The UPF0235 protein SAMN02745221_00332 from Syntrophomonadaceae poses a problem of mixed chemistry. Its binding site joins a strand to a helix and sets exposed hydrocarbon among acidic, basic and amide side chains, so an antibody must cover the greasy surface without stranding the polar groups.

Target: MVRITEVDGRIRLNVKVLPRSSRNGIAGEEGETLKVKLNAPPVDGEANKALTAFLADMLGVPKKDVVIVKGETARHKVVEIRGIDALTCRQIIGQKITG

Starting Fv: VH: QVQLVQSGAEVKKPGSSVKVSCKASGGTFRIGYVSWVRQAPGQGLEWMGRISLAHGTTNYAQKFQGRVTITADESTSTAYMELSSLRSEDTAVYYCASYGMINGVIINGLHIWGQGTMVTVSS VL: DIQMTQSPSSLSASVGDRVTITCRASQGILGFLAWYQQKPGKAPKLLIYDASSLETGVPSRFSGSGSGTDFTFTISSLQPEDIATYYCQQFVYLSATFGGGTKVEIK

All structures and outcomes here are computed predictions, untested by experiment. Numbering is sequential along each chain. Antibody residues are marked heavy or light, and unmarked residues belong to the target. The starting Fv is the first lead.

## Step 1: Heavy I107R, light F32I

Heavy I107 grazes R90, while light F32 rests against M1 and R90. In the presence of both substitutions, predicted binding appears unaffected, and the lead stands. Heavy R107 finds no lasting partner, but light I32 keeps the ring's contacts, suggesting that aromaticity is dispensable there.

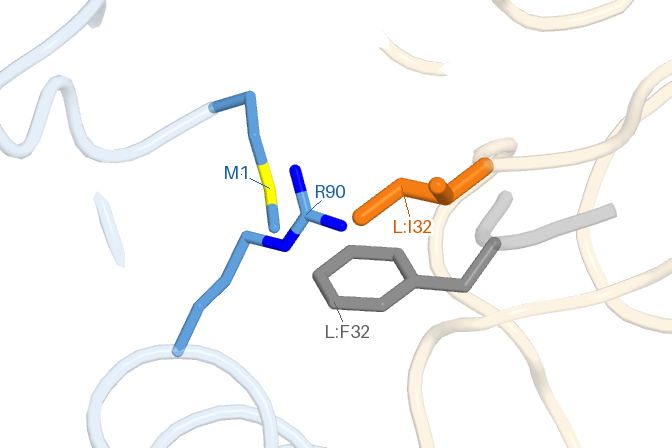
Light F32I beside M1 and R90, with the old side chain gray, the new one orange and target residues blue. These views use one predicted model apiece and draw its polar contacts as dashes; some don't hold up in repeat predictions, and the text doesn't count them.

## Step 2: Heavy R50Q, light V92H

Heavy R50 lies against L87 and hydrogen-bonds to T88 and Q91; light V92 meets Q95 through packing and a backbone hydrogen bond. Introducing the pair sharply lowers predicted affinity, and it is discarded. No reliable pose emerges. Losing arginine's reach and charge may be responsible, though the histidine could also contribute.

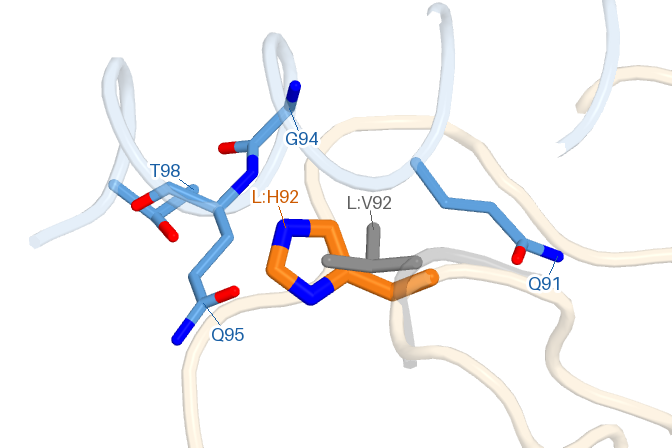
Light V92H with Q91, G94, Q95 and T98.

## Step 3: Heavy Y33N, heavy I106L

Heavy Y33 packs and hydrogen-bonds along D85 to L87. Heavy I106 touches L87 and makes a backbone hydrogen bond to R90. The variant's computed affinity comes out about even with the current lead, which stays. Heavy N33 retains only L87, but heavy L106 covers A86, L87 and R90 and pairs backbones with I4, while heavy R50 gains a salt bridge to D85. Gains plausibly offset losses.

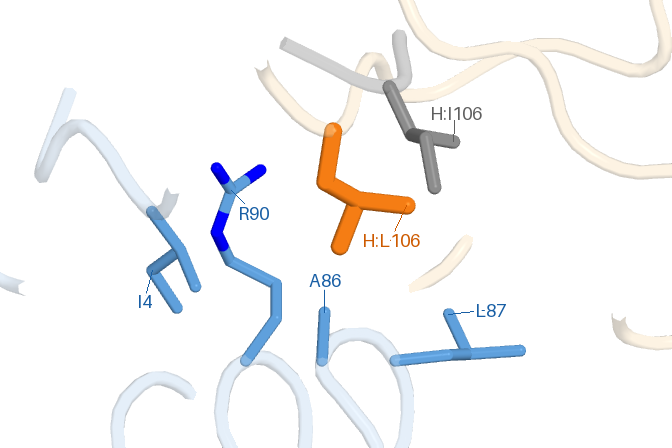
Heavy I106L with I4, A86, L87 and R90.

## Step 4: Heavy H55R, heavy N108R

Heavy H55 sits among G9, I84 and D85, hydrogen-bonding to E6 and the G9 backbone; heavy N108 hydrogen-bonds to R90. What follows these substitutions is severe predicted impairment, and neither is kept. Without a trustworthy pose, crowding at heavy 55 and repulsion between heavy R108 and R90 remain conjectures.

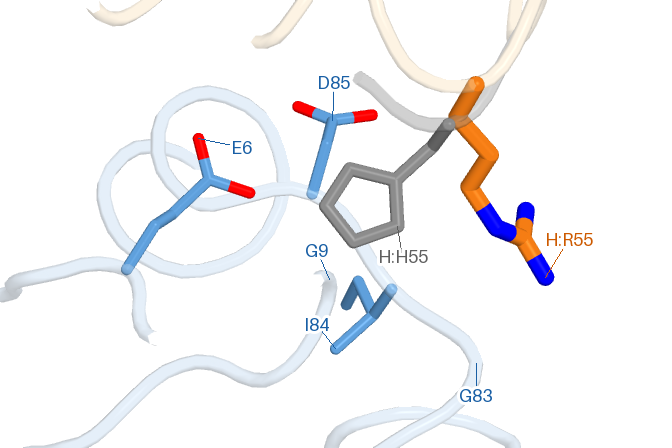
Heavy H55R, overlaid on the earlier pose, with E6, G9, G83, I84 and D85.

## Step 5: Heavy G104D, light Y93Q

Heavy G104 brushes I4 and T5. Light Y93 leans on Q95 and bonds through its backbone to Q91. With both substitutions present, modelled binding appears enhanced, making this the current lead. Heavy D104 contacts T5 and V7 and pairs backbones with E6, and heavy V105 reaches T5, whereas light Q93 only skims Q91. A closer fit along the strand is the likely gain, although neither substitution is tested alone.

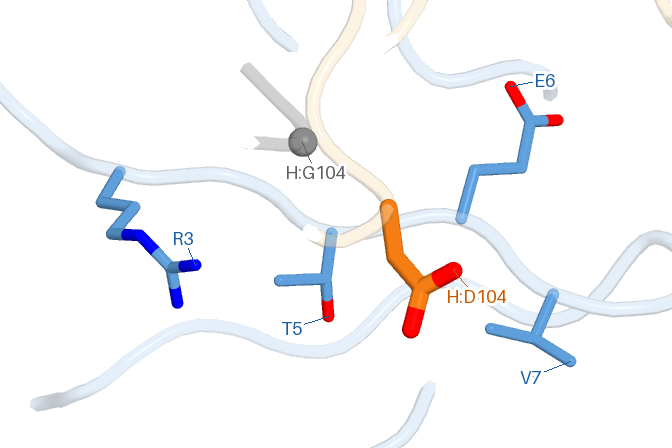
Heavy G104D with R3, T5, E6 and V7.

## Step 6: Heavy H55N, heavy Y99E

Heavy H55 now nestles against G9 and G83 to D85, and heavy Y99 covers L87. Introducing asparagine and glutamate greatly lowers expected affinity, so the lead holds. The pose is unresolved. Both rings are lost, and a carboxylate near the hydrophobic L87 is probably costly to bury.

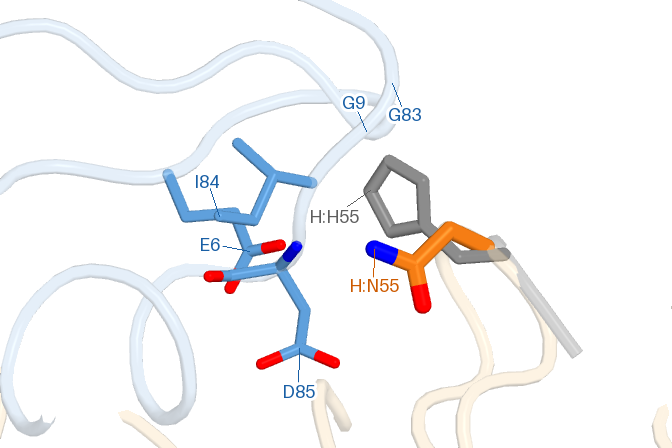
Heavy H55N, overlaid on the earlier pose, with E6, G9, G83, I84 and D85.

## Step 7: Heavy G32S, light V92L

Heavy G32 has no persistent contact, and light V92 now only grazes Q91. This variant comes out ahead in predicted affinity and becomes the current lead. The longer light L92 reaches G94 and Q95, while heavy R50 forms a salt bridge with D85 and regains T88. Leucine probably fills space over the helix glycine, though heavy S32, still out of contact, may help indirectly.

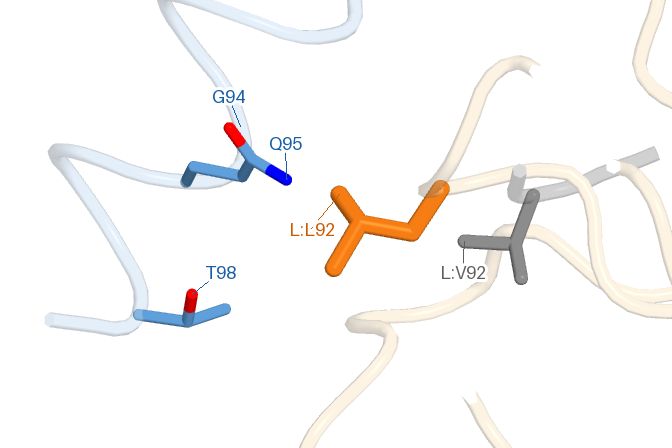
Light V92L with G94, Q95 and T98.

## Step 8: Heavy R50E, heavy N108K

Heavy R50 engages D85, L87 and T88, and heavy N108 bonds to R90. The computed consequence of replacing them is heavy impairment, and the pair is dropped. No dependable pose is found, but each substitution could bring like charges together: glutamate near D85, lysine near R90.

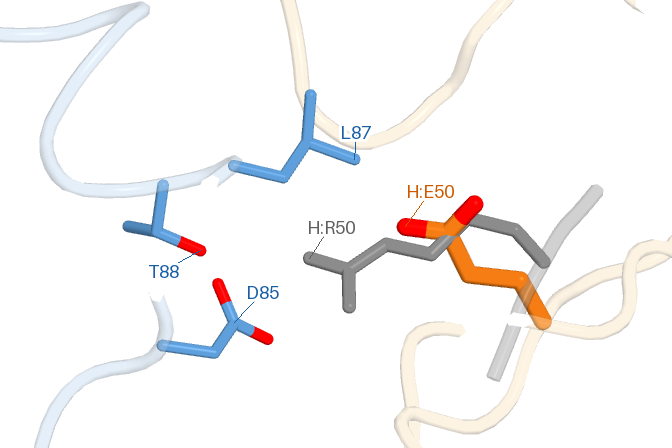
Heavy R50E with D85, L87 and T88.

## Step 9: Heavy D104L, heavy V105P

Heavy D104 lies along T5 to V7, and heavy V105 touches R3 and T5. In the presence of leucine and proline, predicted binding appears diminished; the lead is unchanged. Heavy L104 only skims the strand, and heavy P105 keeps just R3. Backbone pairing passes to heavy N103 and I106, suggesting that the loop resettles less favorably.

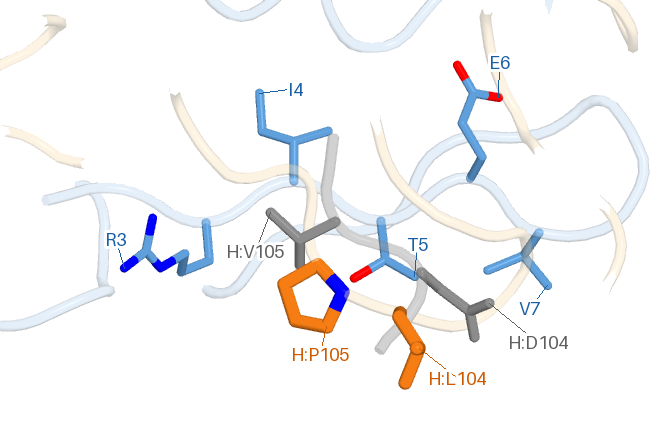
Heavy D104L and V105P along R3 to V7.

## Step 10: Light F32P, light L94P

Light F32 covers M1 and R90. Light L94 meets L87, T88 and Q91, with a backbone hydrogen bond to the last. Introducing the prolines lowers modelled affinity, and they are set aside. Light P32 loses steady contact, and light P94 merely brushes Q91 and Q95. Proline's short reach and missing backbone NH could account for this.

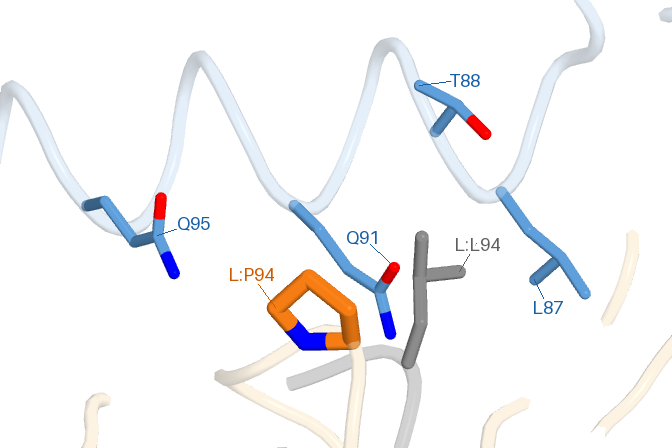
Light L94P with L87, T88, Q91 and Q95.

## Step 11: Heavy Y99R, heavy N108D

Heavy Y99 rests on L87, and heavy N108 bonds to R90. The variant falls far behind the current lead in predicted affinity and is not retained. Heavy D108 forms a salt bridge with R90, but heavy R99, still against L87, brings positive charge near that same arginine. Repulsion and the lost ring may outweigh the new ion pair.

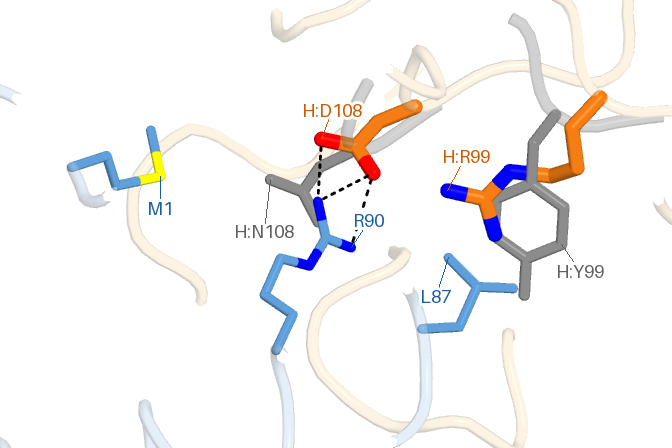
Heavy Y99R and N108D with M1, L87 and R90.

## Step 12: Heavy I31L, heavy I106Y

Heavy I31 makes no stable contact, while heavy I106 bonds to R90 through its backbone. These substitutions have essentially no net effect on computed binding, and the lead remains. Heavy L31 stays uninvolved. Heavy Y106 touches E6 and preserves the backbone bond, which plausibly explains the tolerance for a different side chain.

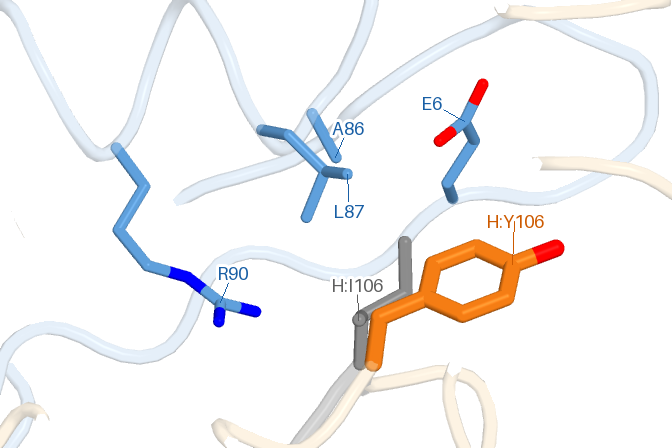
Heavy I106Y with E6, A86, L87 and R90.

## Step 13: Heavy I31G, light F32Q

Heavy I31 is disengaged, and light F32 contacts M1 and R90. With glycine and glutamine in place, predicted binding appears little changed, so the lead carries on. Heavy G31 grazes E6, and light Q32 retains M1 alone. Packing against R90 from this position seems optional.

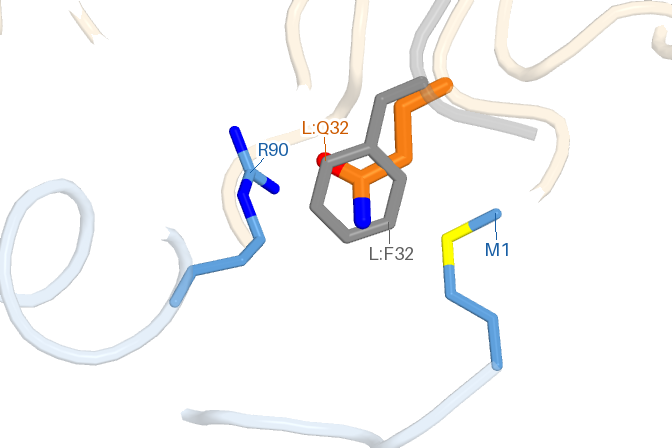
Light F32Q with M1 and R90.

## Step 14: Heavy R30Y, heavy V105L

Heavy R30 forms a salt bridge with D8, and heavy V105 touches R3 and T5. Introducing this pair lowers expected affinity, and it goes no further. Heavy Y30 has no lasting contact, and heavy L105 loses T5, as proline did. Either the broken ion pair or poorer strand packing could be the cause.

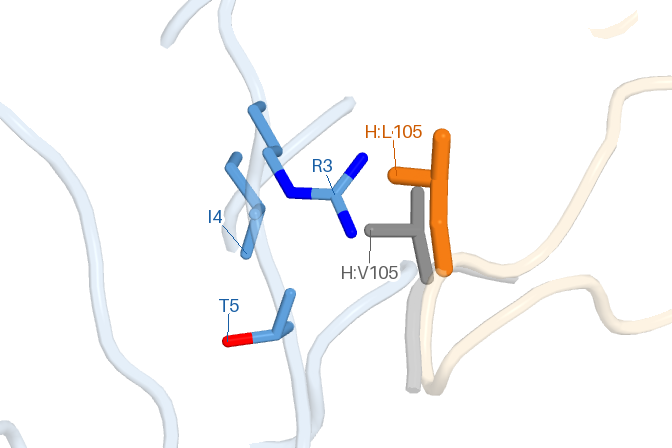
Heavy V105L with R3, I4 and T5.

## Step 15: Heavy N108G, light L94F

Heavy N108 bonds to R90, and light L94 spans L87, T88 and Q91. The variant comes out ahead in predicted affinity and takes the lead. Heavy G108 scarcely meets R90, while light F94 covers T88, Q91 and I92. The pose shifts, bringing heavy S52 into a hydrogen bond with D85 and heavy A54 against I84. The broader ring and the room left by glycine may both favor this seating.

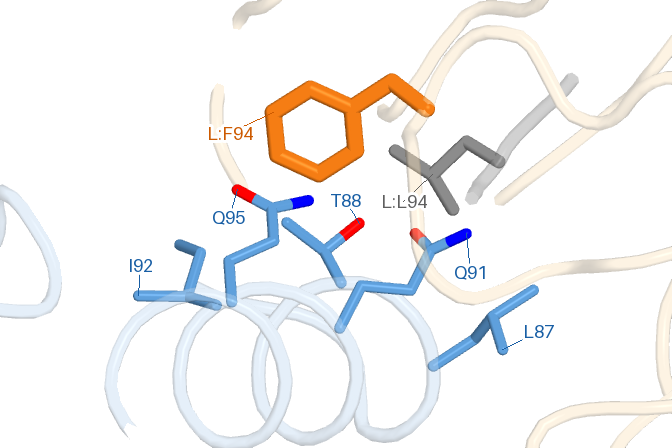
Light L94F with L87, T88, Q91, I92 and Q95.

## The resulting design

The best design carries heavy G32S, G104D and N108G with light V92L, Y93Q and L94F. Its interface is modelled with confidence, and its predicted binding is far better than at the start.

Final Fv: VH: QVQLVQSGAEVKKPGSSVKVSCKASGGTFRISYVSWVRQAPGQGLEWMGRISLAHGTTNYAQKFQGRVTITADESTSTAYMELSSLRSEDTAVYYCASYGMINDVIIGGLHIWGQGTMVTVSS VL: DIQMTQSPSSLSASVGDRVTITCRASQGILGFLAWYQQKPGKAPKLLIYDASSLETGVPSRFSGSGSGTDFTFTISSLQPEDIATYYCQQFLQFSATFGGGTKVEIK

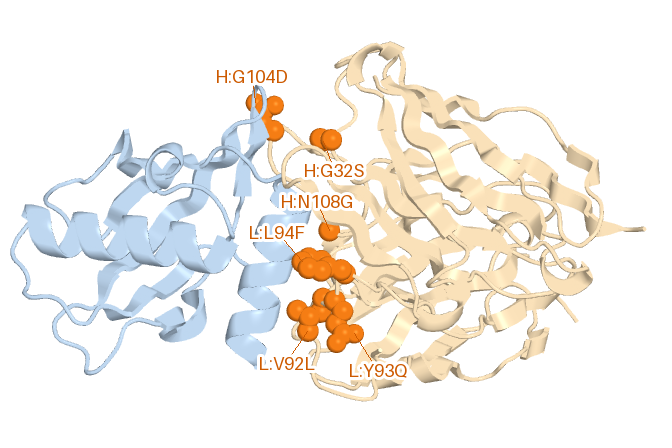
The final complex, with the target pale blue, the antibody pale orange and changed side chains as orange spheres.

## What the target wants

The predictions favor a binder that grips both strand and helix. Along the strand, heavy D104 and I106 pair backbones with E6 and I4, with a compact valine between them. Around I84 to L87, the favored arrangement uses rings at heavy 33, 55 and 99 and a small hydroxyl at heavy 52 for D85, although heavy 33 shows some tolerance. Further along the helix, large hydrophobic side chains at light 30, 92 and 94 cover T88 to T98, backbone groups bond to Q91 and Q95, and light D50 balances R90. Heavy 31, heavy 106 and light 32 accept varied side chains.

Because substitutions come in pairs, the cautions are inferences. The predictions disfavor charge at heavy 99 or 108, replacement of heavy H55, V105 or R30, and prolines in the contact loops. They also favor keeping heavy R50, even though it makes no steady contact in the final pose.